# Designing a minibinder for a TerB family protein

The target, a TerB family tellurite resistance protein from Bacteroidota, poses a problem of mixed chemistry. At this site a stretch rich in histidine, lysine and phenylalanine lies beside helices and loops bearing both greasy and charged groups. A binder must cover nonpolar surface without leaving polar groups short of partners.

The target sequence is MDLSHFFDHHKKKINKTYFIHLICVAKADGHLDEKEVEVLHRIGRRFGFTDAEIDVMFNAQKTEPYIPAYELRERFDEVYDVILMILADDIVEESELKVAKKFAVASGFTDSEIEILIPLLIDGVQQDQDDDILFKNFIKRKKTL

The 92-residue starting binder is MEELLKEVIKALEEILEELRRGRDGEHLLEKLARRLRNNIFEVIKKAIRKYGMEDIVRIYQGRRRGDYRRYTLFIRDDDEVYIIRFRARISQ

A model of the two together, with the target as the first chain:
């Protein structure tokens, strides 16, 4: 009937300080390769920052501890948000996966949980699945660990 | 074309106002998508560039998936960013 019934209207609101935390997490292991730096610039531009602003944030040199949210749903949402940022053009590169995995570790997920979480989020976002459904599916799959 | 680009900017501003009021802006976005049809990405990107709005609004398009294409719209409002994902059918 209407083209709009194929319209997947995911709406999410993220504070720009999230990007500062993403930079801190990405820097925390002492190494960022050139491709990961490029990923961070792409994400920063999606927050509306200029490359100059991103460079200033990047060179600020303070590493603030990232403390994961207490609630599992909030930690899930933090990783979901970075996946949304990465998948803006539906293309996932290895360097983007590295950044996403670093953030998932910082958000308090174990390696075995991350091996479930990241593919589930990528596939789900690419299939326009609701994040509530994705969280329920993550909980179900997590139980088999 | 210039009148169309002004129309696009006005639509984006109206969508932002809906978002600020806690609404999803879906109706306005659907109207805009129907107006632009297969030119959603190119026309919105041109409007953003022409009116110097790259630090407020960004648009991305995904690959064609059958009869539709997905778009991601980022709209900055002060210290926050709205992420809006939507699909539109590709006109044959």
């Amino acid at each position: 009937m209407d083209l709009s019934h194929f319209f997947d209207h995911h709406k999410k609101k993220i504070n720009k300080t999230y990007f500062i935390h993403l930079i801190c997490v990405a820097k925390a292991d002492g190494h960022l390769d050139e491709k990961e730096v490029e990923v961070l610039h792409r994400i920063g531009r999606r927050f509306g920052f200029t490359d100059a602003e991103i460079d200033v944030m990047f060179n600020a040199q303070k590493t603030e501890p990232y403390i994961p949210a207490y609630e599992l749903r909030e930690r899930f949402d933090e990783v979901y948000d970075v996946i949304l940022m990465i998948l803006a053009d539906d293309i996932v590169e290895e360097s983007e996966l590295k950044v996403a995995k670093k953030f998932a570790v910082a958000s308090g997920f174990t390696d075995s949980e991350i091996e479930i979480l990241i593919p589930l989020l990528i596939d789900g976002v690419q299939q326009d699945q609701d994040d509530d459904i994705l969280f329920k599916n993550f909980i179900k799959r997590k139980k088999t660990l | 074309m210039e009148e169309l680009l002004k129309e696009v900017i006005k639509a984006l501003e109206e969508i932002l106002e809906e978002l600020r009021r806690g609404r999803d802006g879906e109706h306005l976005l659907e109207k805009l998508a129907r107006r632009l049809r297969n030119n959603i990405f190119e026309v919105i990107k041109k409007a953003i560039r022409k009116y110097g709005m790259e630090d407020i609004v960004r648009i991305y398009q995904g690959r064609r998936r059958g009869d539709y294409r997905r778009y991601t719209l980022f709209i900055r409002d002060d210290d926050e960013v709205y992420i809006i994902r939507f699909r539109a059918r590709i006109s044959q």

All structures and outcomes here are computed, so each change in binding is predicted rather than measured. Every mutant is made from the best design so far, called the baseline, and compared with it. Residues belong to the binder unless identified as the target's.

## Phenylalanine in place of Arg34, alanine in place of Arg70

What comes of removing arginines from the second helix and second strand? Computed binding is about unchanged, and the starting design remains the baseline. Alanine gives up Arg70's salt bridges to the target's Asp90 and Asp128 and its hydrogen bond to the target's Gln126 backbone. Phe34 reaches the target's Phe6 from a previously idle position, so gain and loss may cancel.

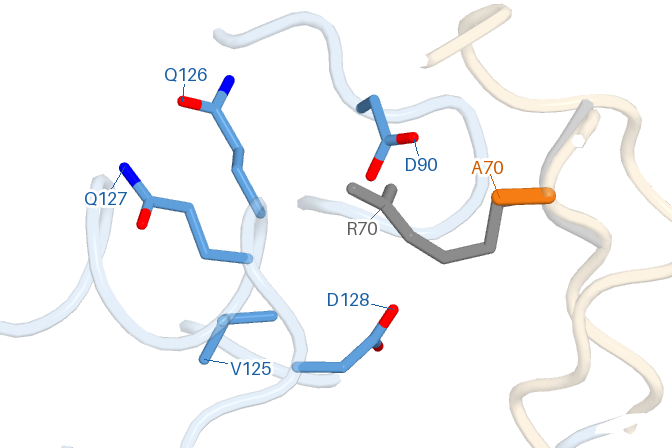
Alanine in place of Arg70 near the target's Asp90, Gln126 and Asp128, with the old side chain gray, the new one orange and target residues blue. The close-ups each come from a single predicted structure, whose polar contacts are dashed; the text counts only contacts that most of the models share.

## Glutamine in place of Arg58, tryptophan in place of Tyr68

How do these changes in the first two strands fare? The mutant comes out ahead in the prediction and becomes the baseline. Glutamine removes a positive charge that sat against the target's Arg45. Tryptophan lies on the target's His5 and Phe6, where tyrosine had no lasting contact. Less repulsion, more aromatic packing or both could be responsible.

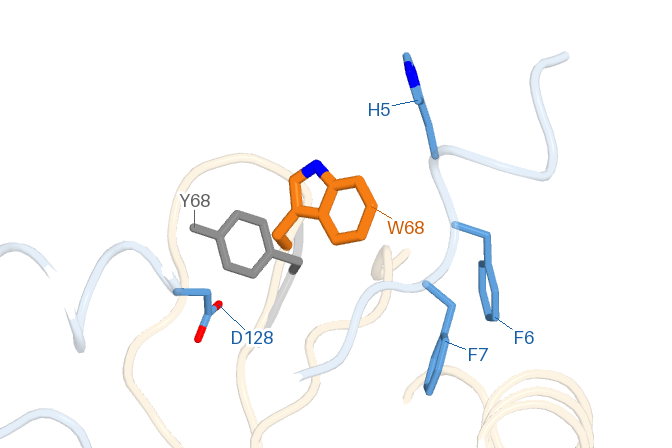
Tryptophan in place of Tyr68, with the target's His5, Phe6 and Phe7.

## Lysine in place of Arg89

Can one positive residue stand in for another late in the third strand? Computed binding goes down sharply. Lysine still touches the target's Phe6, but loses arginine's backbone pairing with it and a hydrogen bond to the target's His5 backbone. Arginine's broad guanidinium group may help secure this end of the strand.

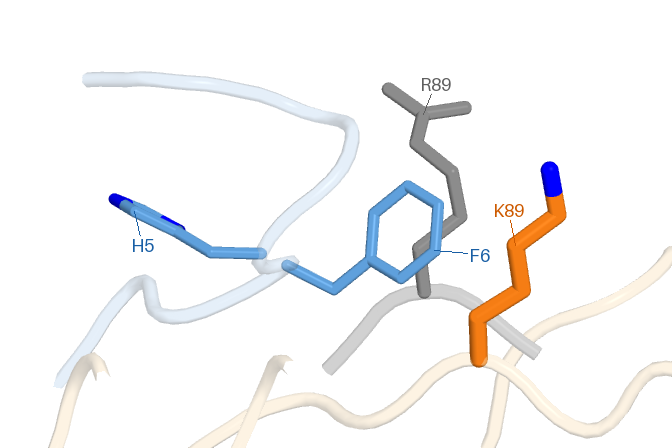
Lysine in place of Arg89, beside the target's His5 and Phe6.

## Glutamine in place of Asp55

What does a neutral amide do in this loop? The mutant is superior by the score, so Gln55 is kept. Aspartate made no steady contact, and glutamine only grazes the target's Gly48, Phe49 and Thr50. Ala33 and the binder's Ala88 now meet the target's Phe6, but the contacts offer no clear explanation.

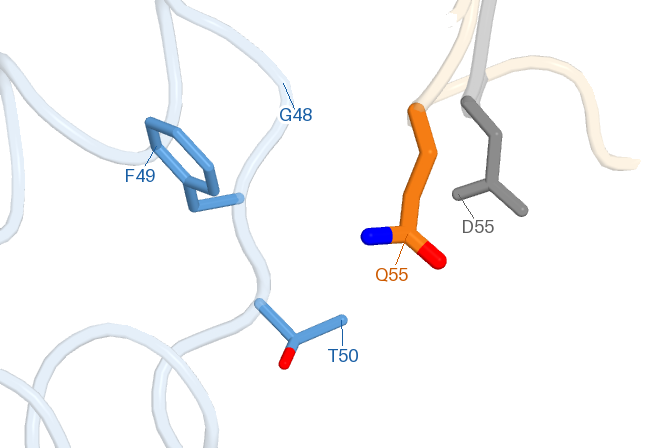
Glutamine in place of Asp55, near the target's Gly48, Phe49 and Thr50.

## Valine in place of Ile56, Glu80 and Ile83, tryptophan in place of Ala88

What happens when one loop position and three third-strand positions change together? Computed binding goes up, and all four mutations enter the baseline.

Position 56 stays clear of the target. Val80 still rests on the target's Lys13 but lacks glutamate's hydrogen bonds to the target's Asn15. Val83 keeps its backbone pairing with the target's Lys12 and its packing on the target's Ile14 and Leu84, while losing the target's Met85. Trp88 covers the target's His5 as well as Phe6, and the second helix shifts its packing from the target's Phe7 to Phe6. Better burial of that ring is plausible, though no mutation can be credited alone.

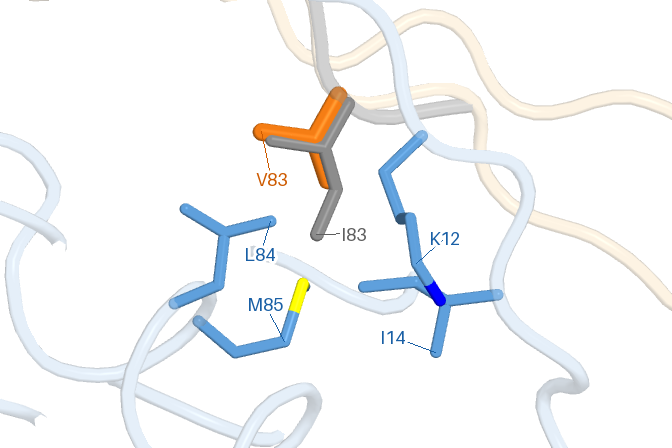
Valine in place of Ile83, among the target's Lys12, Ile14, Leu84 and Met85.

## Tryptophan in place of Glu30, glutamate in place of Asp78

How does the design take larger residues in the second helix and a loop? It comes out behind in the prediction. Trp30 retains contact with the target's Phe6 and adds the target's Met1, while position 78 loses its backbone hydrogen bond to the target's Lys16. Asp77 picks up such a bond, leaving the cause unclear.

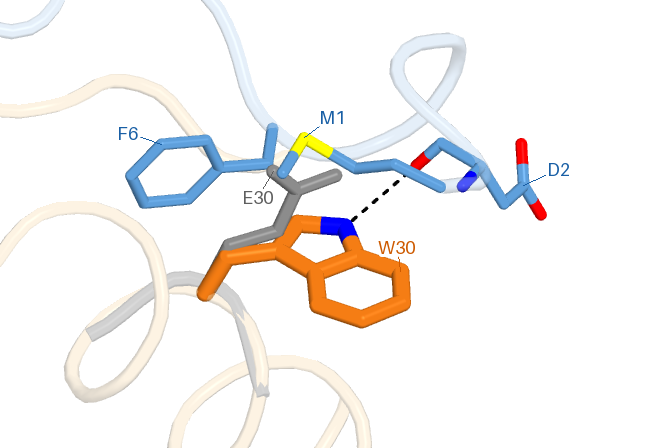
Tryptophan in place of Glu30, with the target's Met1, Asp2 and Phe6.

## Leucine in place of Arg65, lysine in place of Arg70 and Val80, tryptophan in place of Tyr82

What follows from these changes across a loop and two strands? The mutant is far inferior by the score. Position 65 makes no steady contact either way, and Lys70 preserves both salt bridges, though it no longer packs on the target's Gln126. Lys80 and Trp82 both meet the target's Lys13. Like charges or added bulk there may hurt, and Arg76 loses contacts too, but the effects cannot be separated.

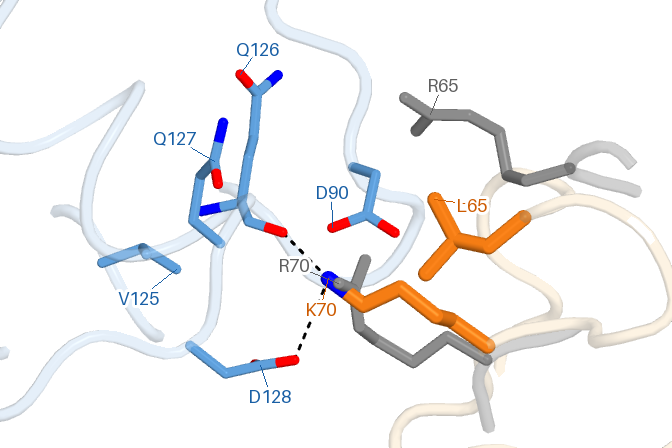
Lysine in place of Arg70 and leucine in place of Arg65, with the target's Asp90, Gln126 and Asp128.

## Isoleucine in place of Tyr82

Does a branched aliphatic residue suit this third-strand position? The mutant falls far behind in the prediction. Tyrosine lies against the target's Lys13, whereas isoleucine touches the target's Lys11 instead. Tyrosine's flat ring probably fits along the Lys13 side chain in a way isoleucine cannot copy.

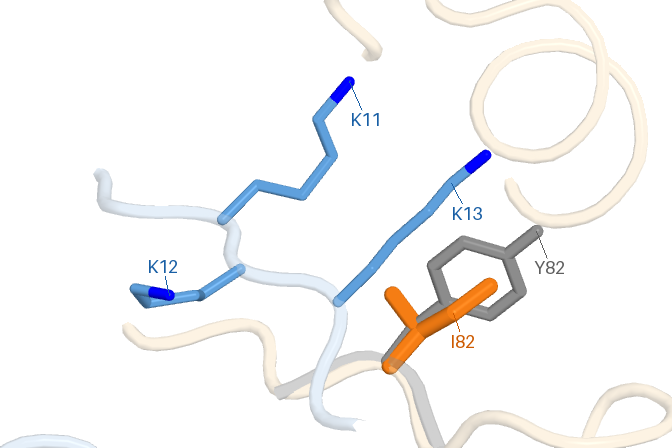
Isoleucine in place of Tyr82, opposite the target's Lys11, Lys12 and Lys13.

## Glutamine in place of Ile84

What if the middle of the third strand turns polar? Computed binding goes down steeply, and the mutant cannot be placed on the target with confidence. Ile84 only brushes the target's His9, His10 and Lys11, so lost contacts explain little. It may instead support the binder's own fold.

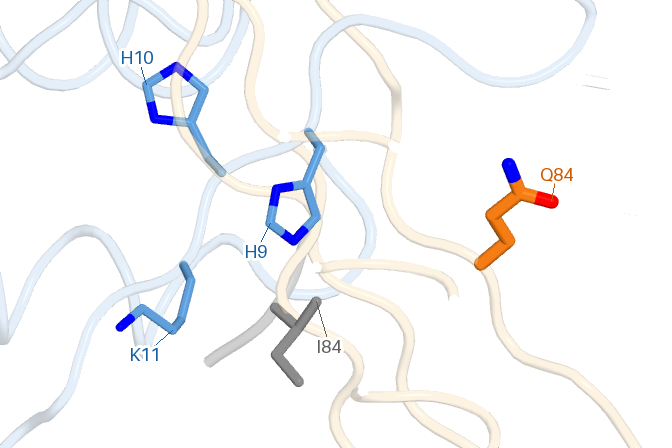
Glutamine in place of Ile84, overlaid on the earlier pose near the target's His9, His10 and Lys11.

## Lysine in place of Arg87

How does lysine serve at this point in the third strand? The mutant is about level by the score, and the baseline keeps arginine. Backbone pairing with the target's Phe7 and salt bridges to the target's Asp8 and Asp128 all survive, while a hydrogen bond to the target's Gln127 backbone goes. Positive charge seems to be enough here.

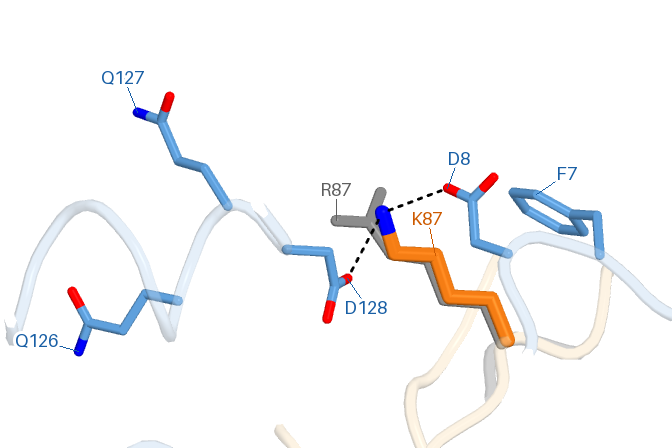
Lysine in place of Arg87, with the target's Phe7, Asp8, Gln127 and Asp128.

## Proline in place of Val80

What does proline do at the start of the third strand? Computed binding goes down. Contact with the target's Lys13 persists, but Asp79 loses its backbone pairing with the target's Lys16, and Val81 leaves the target's Ile14 and Met85. The rigid ring probably disturbs its neighbors' alignment.

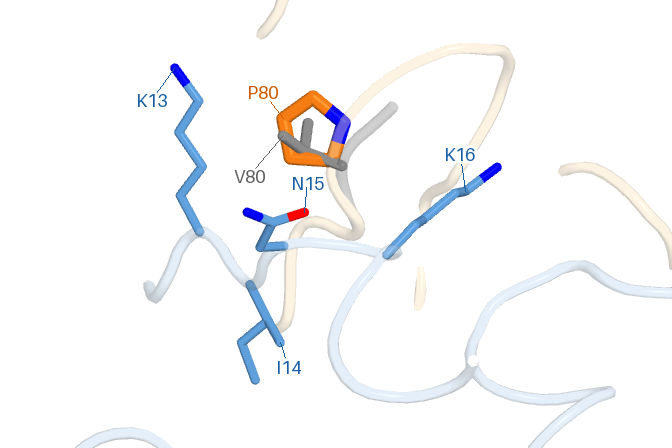
Proline in place of Val80, alongside the target's Lys13 through Lys16.

## Glycine in place of Arg85, proline in place of Phe86

Can the third strand take this adjacent pair? The mutant is greatly inferior by the score, and its pose is uncertain. In the baseline, Arg85 pairs with the target's His10 backbone and forms salt bridges to the target's Asp90 and Asp128, while Phe86 rests on the target's Phe6 and His9. Both side chains are lost, and glycine and proline tend to destabilize strands.

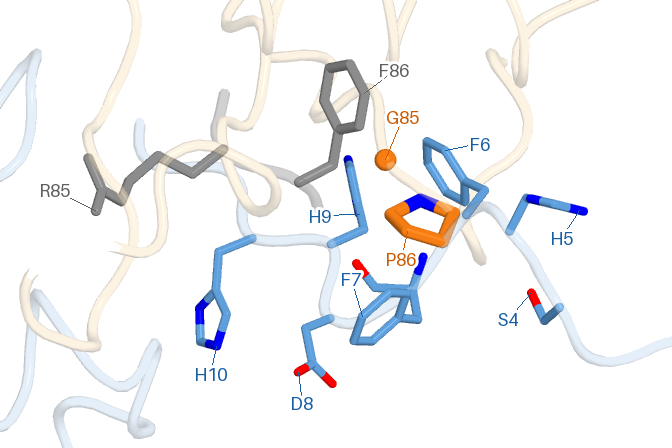
Glycine in place of Arg85 and proline in place of Phe86, overlaid on the earlier pose beside the target's Ser4 through His10.

## Aspartate in place of Glu30, glutamate in place of Arg37, leucine in place of Arg63, isoleucine in place of Val80

Where do these helix, loop and strand changes lead? The mutant lands well behind in the prediction. Leu63 gains contacts with the target's Asp90 and Ile91, Ile80 stays on the target's Lys13, and position 37 loses a faint touch on the target's His5. Positions 26, 30 and 33 all leave the target's Phe6, so a loosened second helix may contribute.

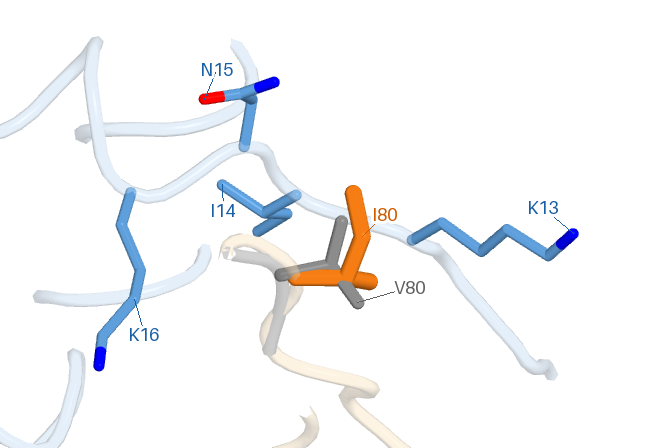
Isoleucine in place of Val80, near the target's Lys13, Ile14 and Asn15.

## Phenylalanine in place of Leu29, isoleucine in place of Val80

What does extra nonpolar bulk do in the second helix and third strand? The mutant is inferior by the score. Both positions keep their partners, the target's Phe6 and Lys13 respectively. However, Ala33 loses the target's Phe6 and Val81 loses the target's Ile14 and Met85, suggesting that larger side chains displace their neighbors.

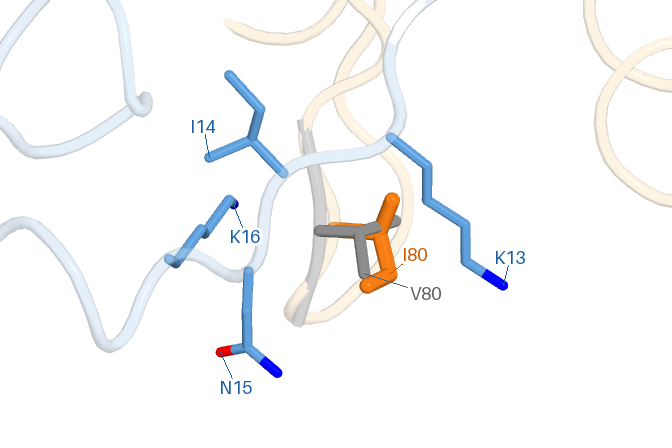
Isoleucine in place of Val80, with the target's Lys13 through Lys16.

## Arginine in place of Tyr82

How does a long, charged side chain fare in this strand position? Computed binding goes down a long way. Tyrosine's packing on the target's Lys13 gives way to two positive charges close together. Repulsion probably compounds the loss of the ring's fit.

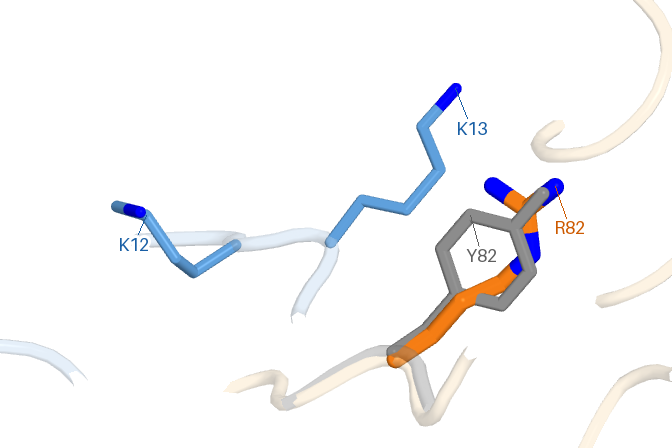
Arginine in place of Tyr82, beside the target's Lys12 and Lys13.

## Methionine in place of Glu30, threonine in place of Arg89

What results from neutral residues at these helix and strand positions? The mutant comes out behind in the prediction. Methionine keeps glutamate's contact with the target's Phe6. Threonine hydrogen bonds to the backbone of the target's Ser4 and His5, but loses arginine's strand pairing with that histidine and its packing on the target's His5 and Phe7. This echoes the lysine result, although Met30 may share the blame.

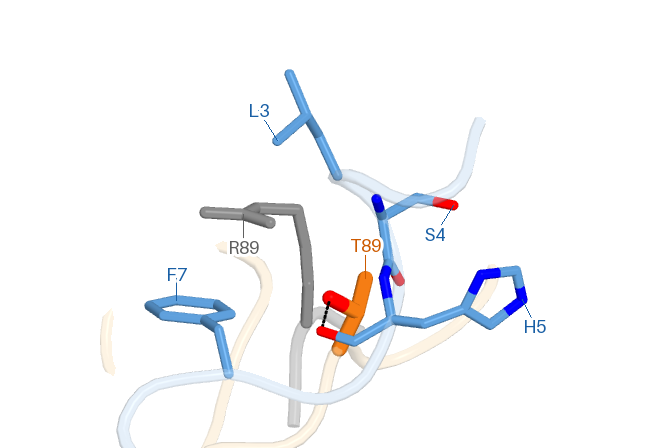
Threonine in place of Arg89, with the target's Ser4, His5 and Phe7.

## Glycine in place of Glu30, glutamate in place of Arg70, phenylalanine in place of Tyr82, valine in place of Ile84

What is the joint effect on one helix and two strands? Computed binding goes down heavily, with no reliable pose. Glu70 would face the target's Asp90 and Asp128 with a like charge, and glycine could weaken the helix over the target's Phe6. Position 82 also loses its hydroxyl and position 84 a methyl group, and any of these changes might matter.

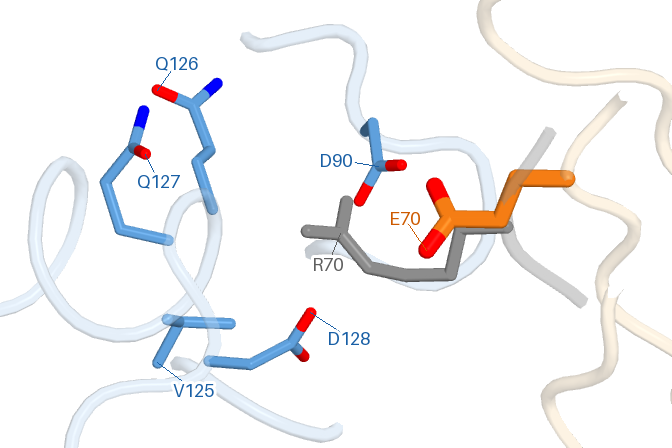
Glutamate in place of Arg70, overlaid on the earlier pose near the target's Asp90, Gln126 and Asp128.

## Isoleucine in place of Val81

What does one more methyl group do early in the third strand? The mutant is inferior by the score. Isoleucine keeps the backbone pairing with the target's Ile14 and still touches the target's Phe47, but trades packing on the target's Ile14 and Met85 for the target's Lys16. This nonpolar recess seems better sized for valine.

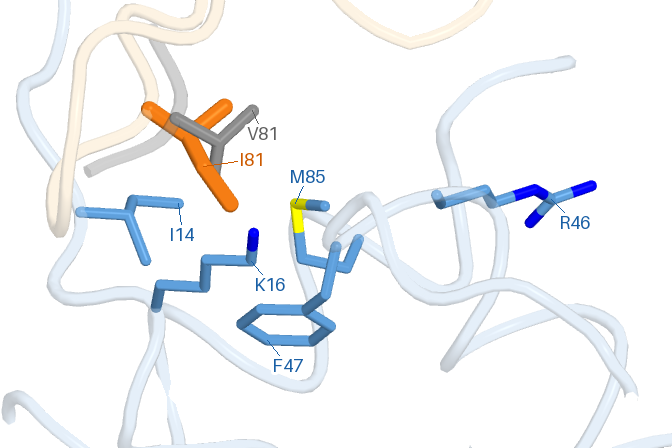
Isoleucine in place of Val81, among the target's Ile14, Lys16, Phe47 and Met85.

## What this target wants from a binder

The best design carries Gln55, Val56, Gln58, Trp68, Val80, Val83 and Trp88. It is far superior to the start by the score, with a confidently modelled interface.

Its sequence is MEELLKEVIKALEEILEELRRGRDGEHLLEKLARRLRNNIFEVIKKAIRKYGMEQVVQIYQGRRRGDWRRYTLFIRDDDVVYVIRFRWRISQ

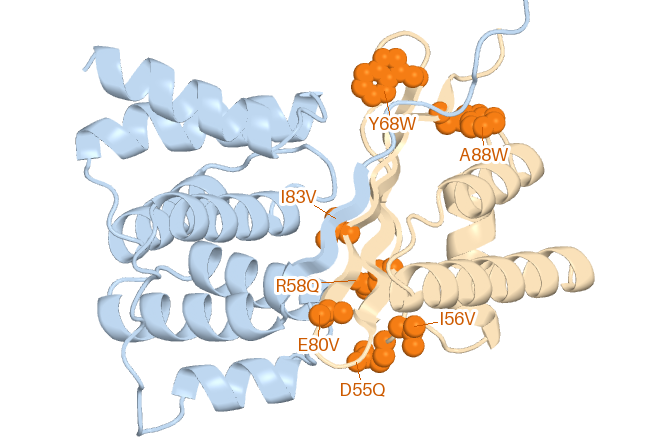
The final complex, with the target pale blue, the binder pale orange and side chains that differ from the start as orange spheres.

The predictions favor a strand that pairs backbone to backbone with the target from His5 to Lys16. Along it, they favor compact Val81 on the target's Ile14, Phe47 and Met85, Tyr82 against the target's Lys13, nonpolar Ile84 and arginine at 89. The target's Phe6 is covered by Phe86, Trp88 and the second helix, and its Phe7 by Trp68, although these residues are never tested alone. Tyr60 and Phe74 lie over the target's Arg46 and Ala88.

Positive side chains at 70, 85 and 87 meet the target's Asp8, Asp90 and Asp128. Lysine serves about as well as arginine at 87, and Arg70 can go when Phe34 accompanies the change.

The predictions argue against proline in the pairing strand, extra bulk at 81 and positive charge beside the target's Lys13. Less directly, they discourage positive charge by the target's Arg45 and negative charge facing its aspartates.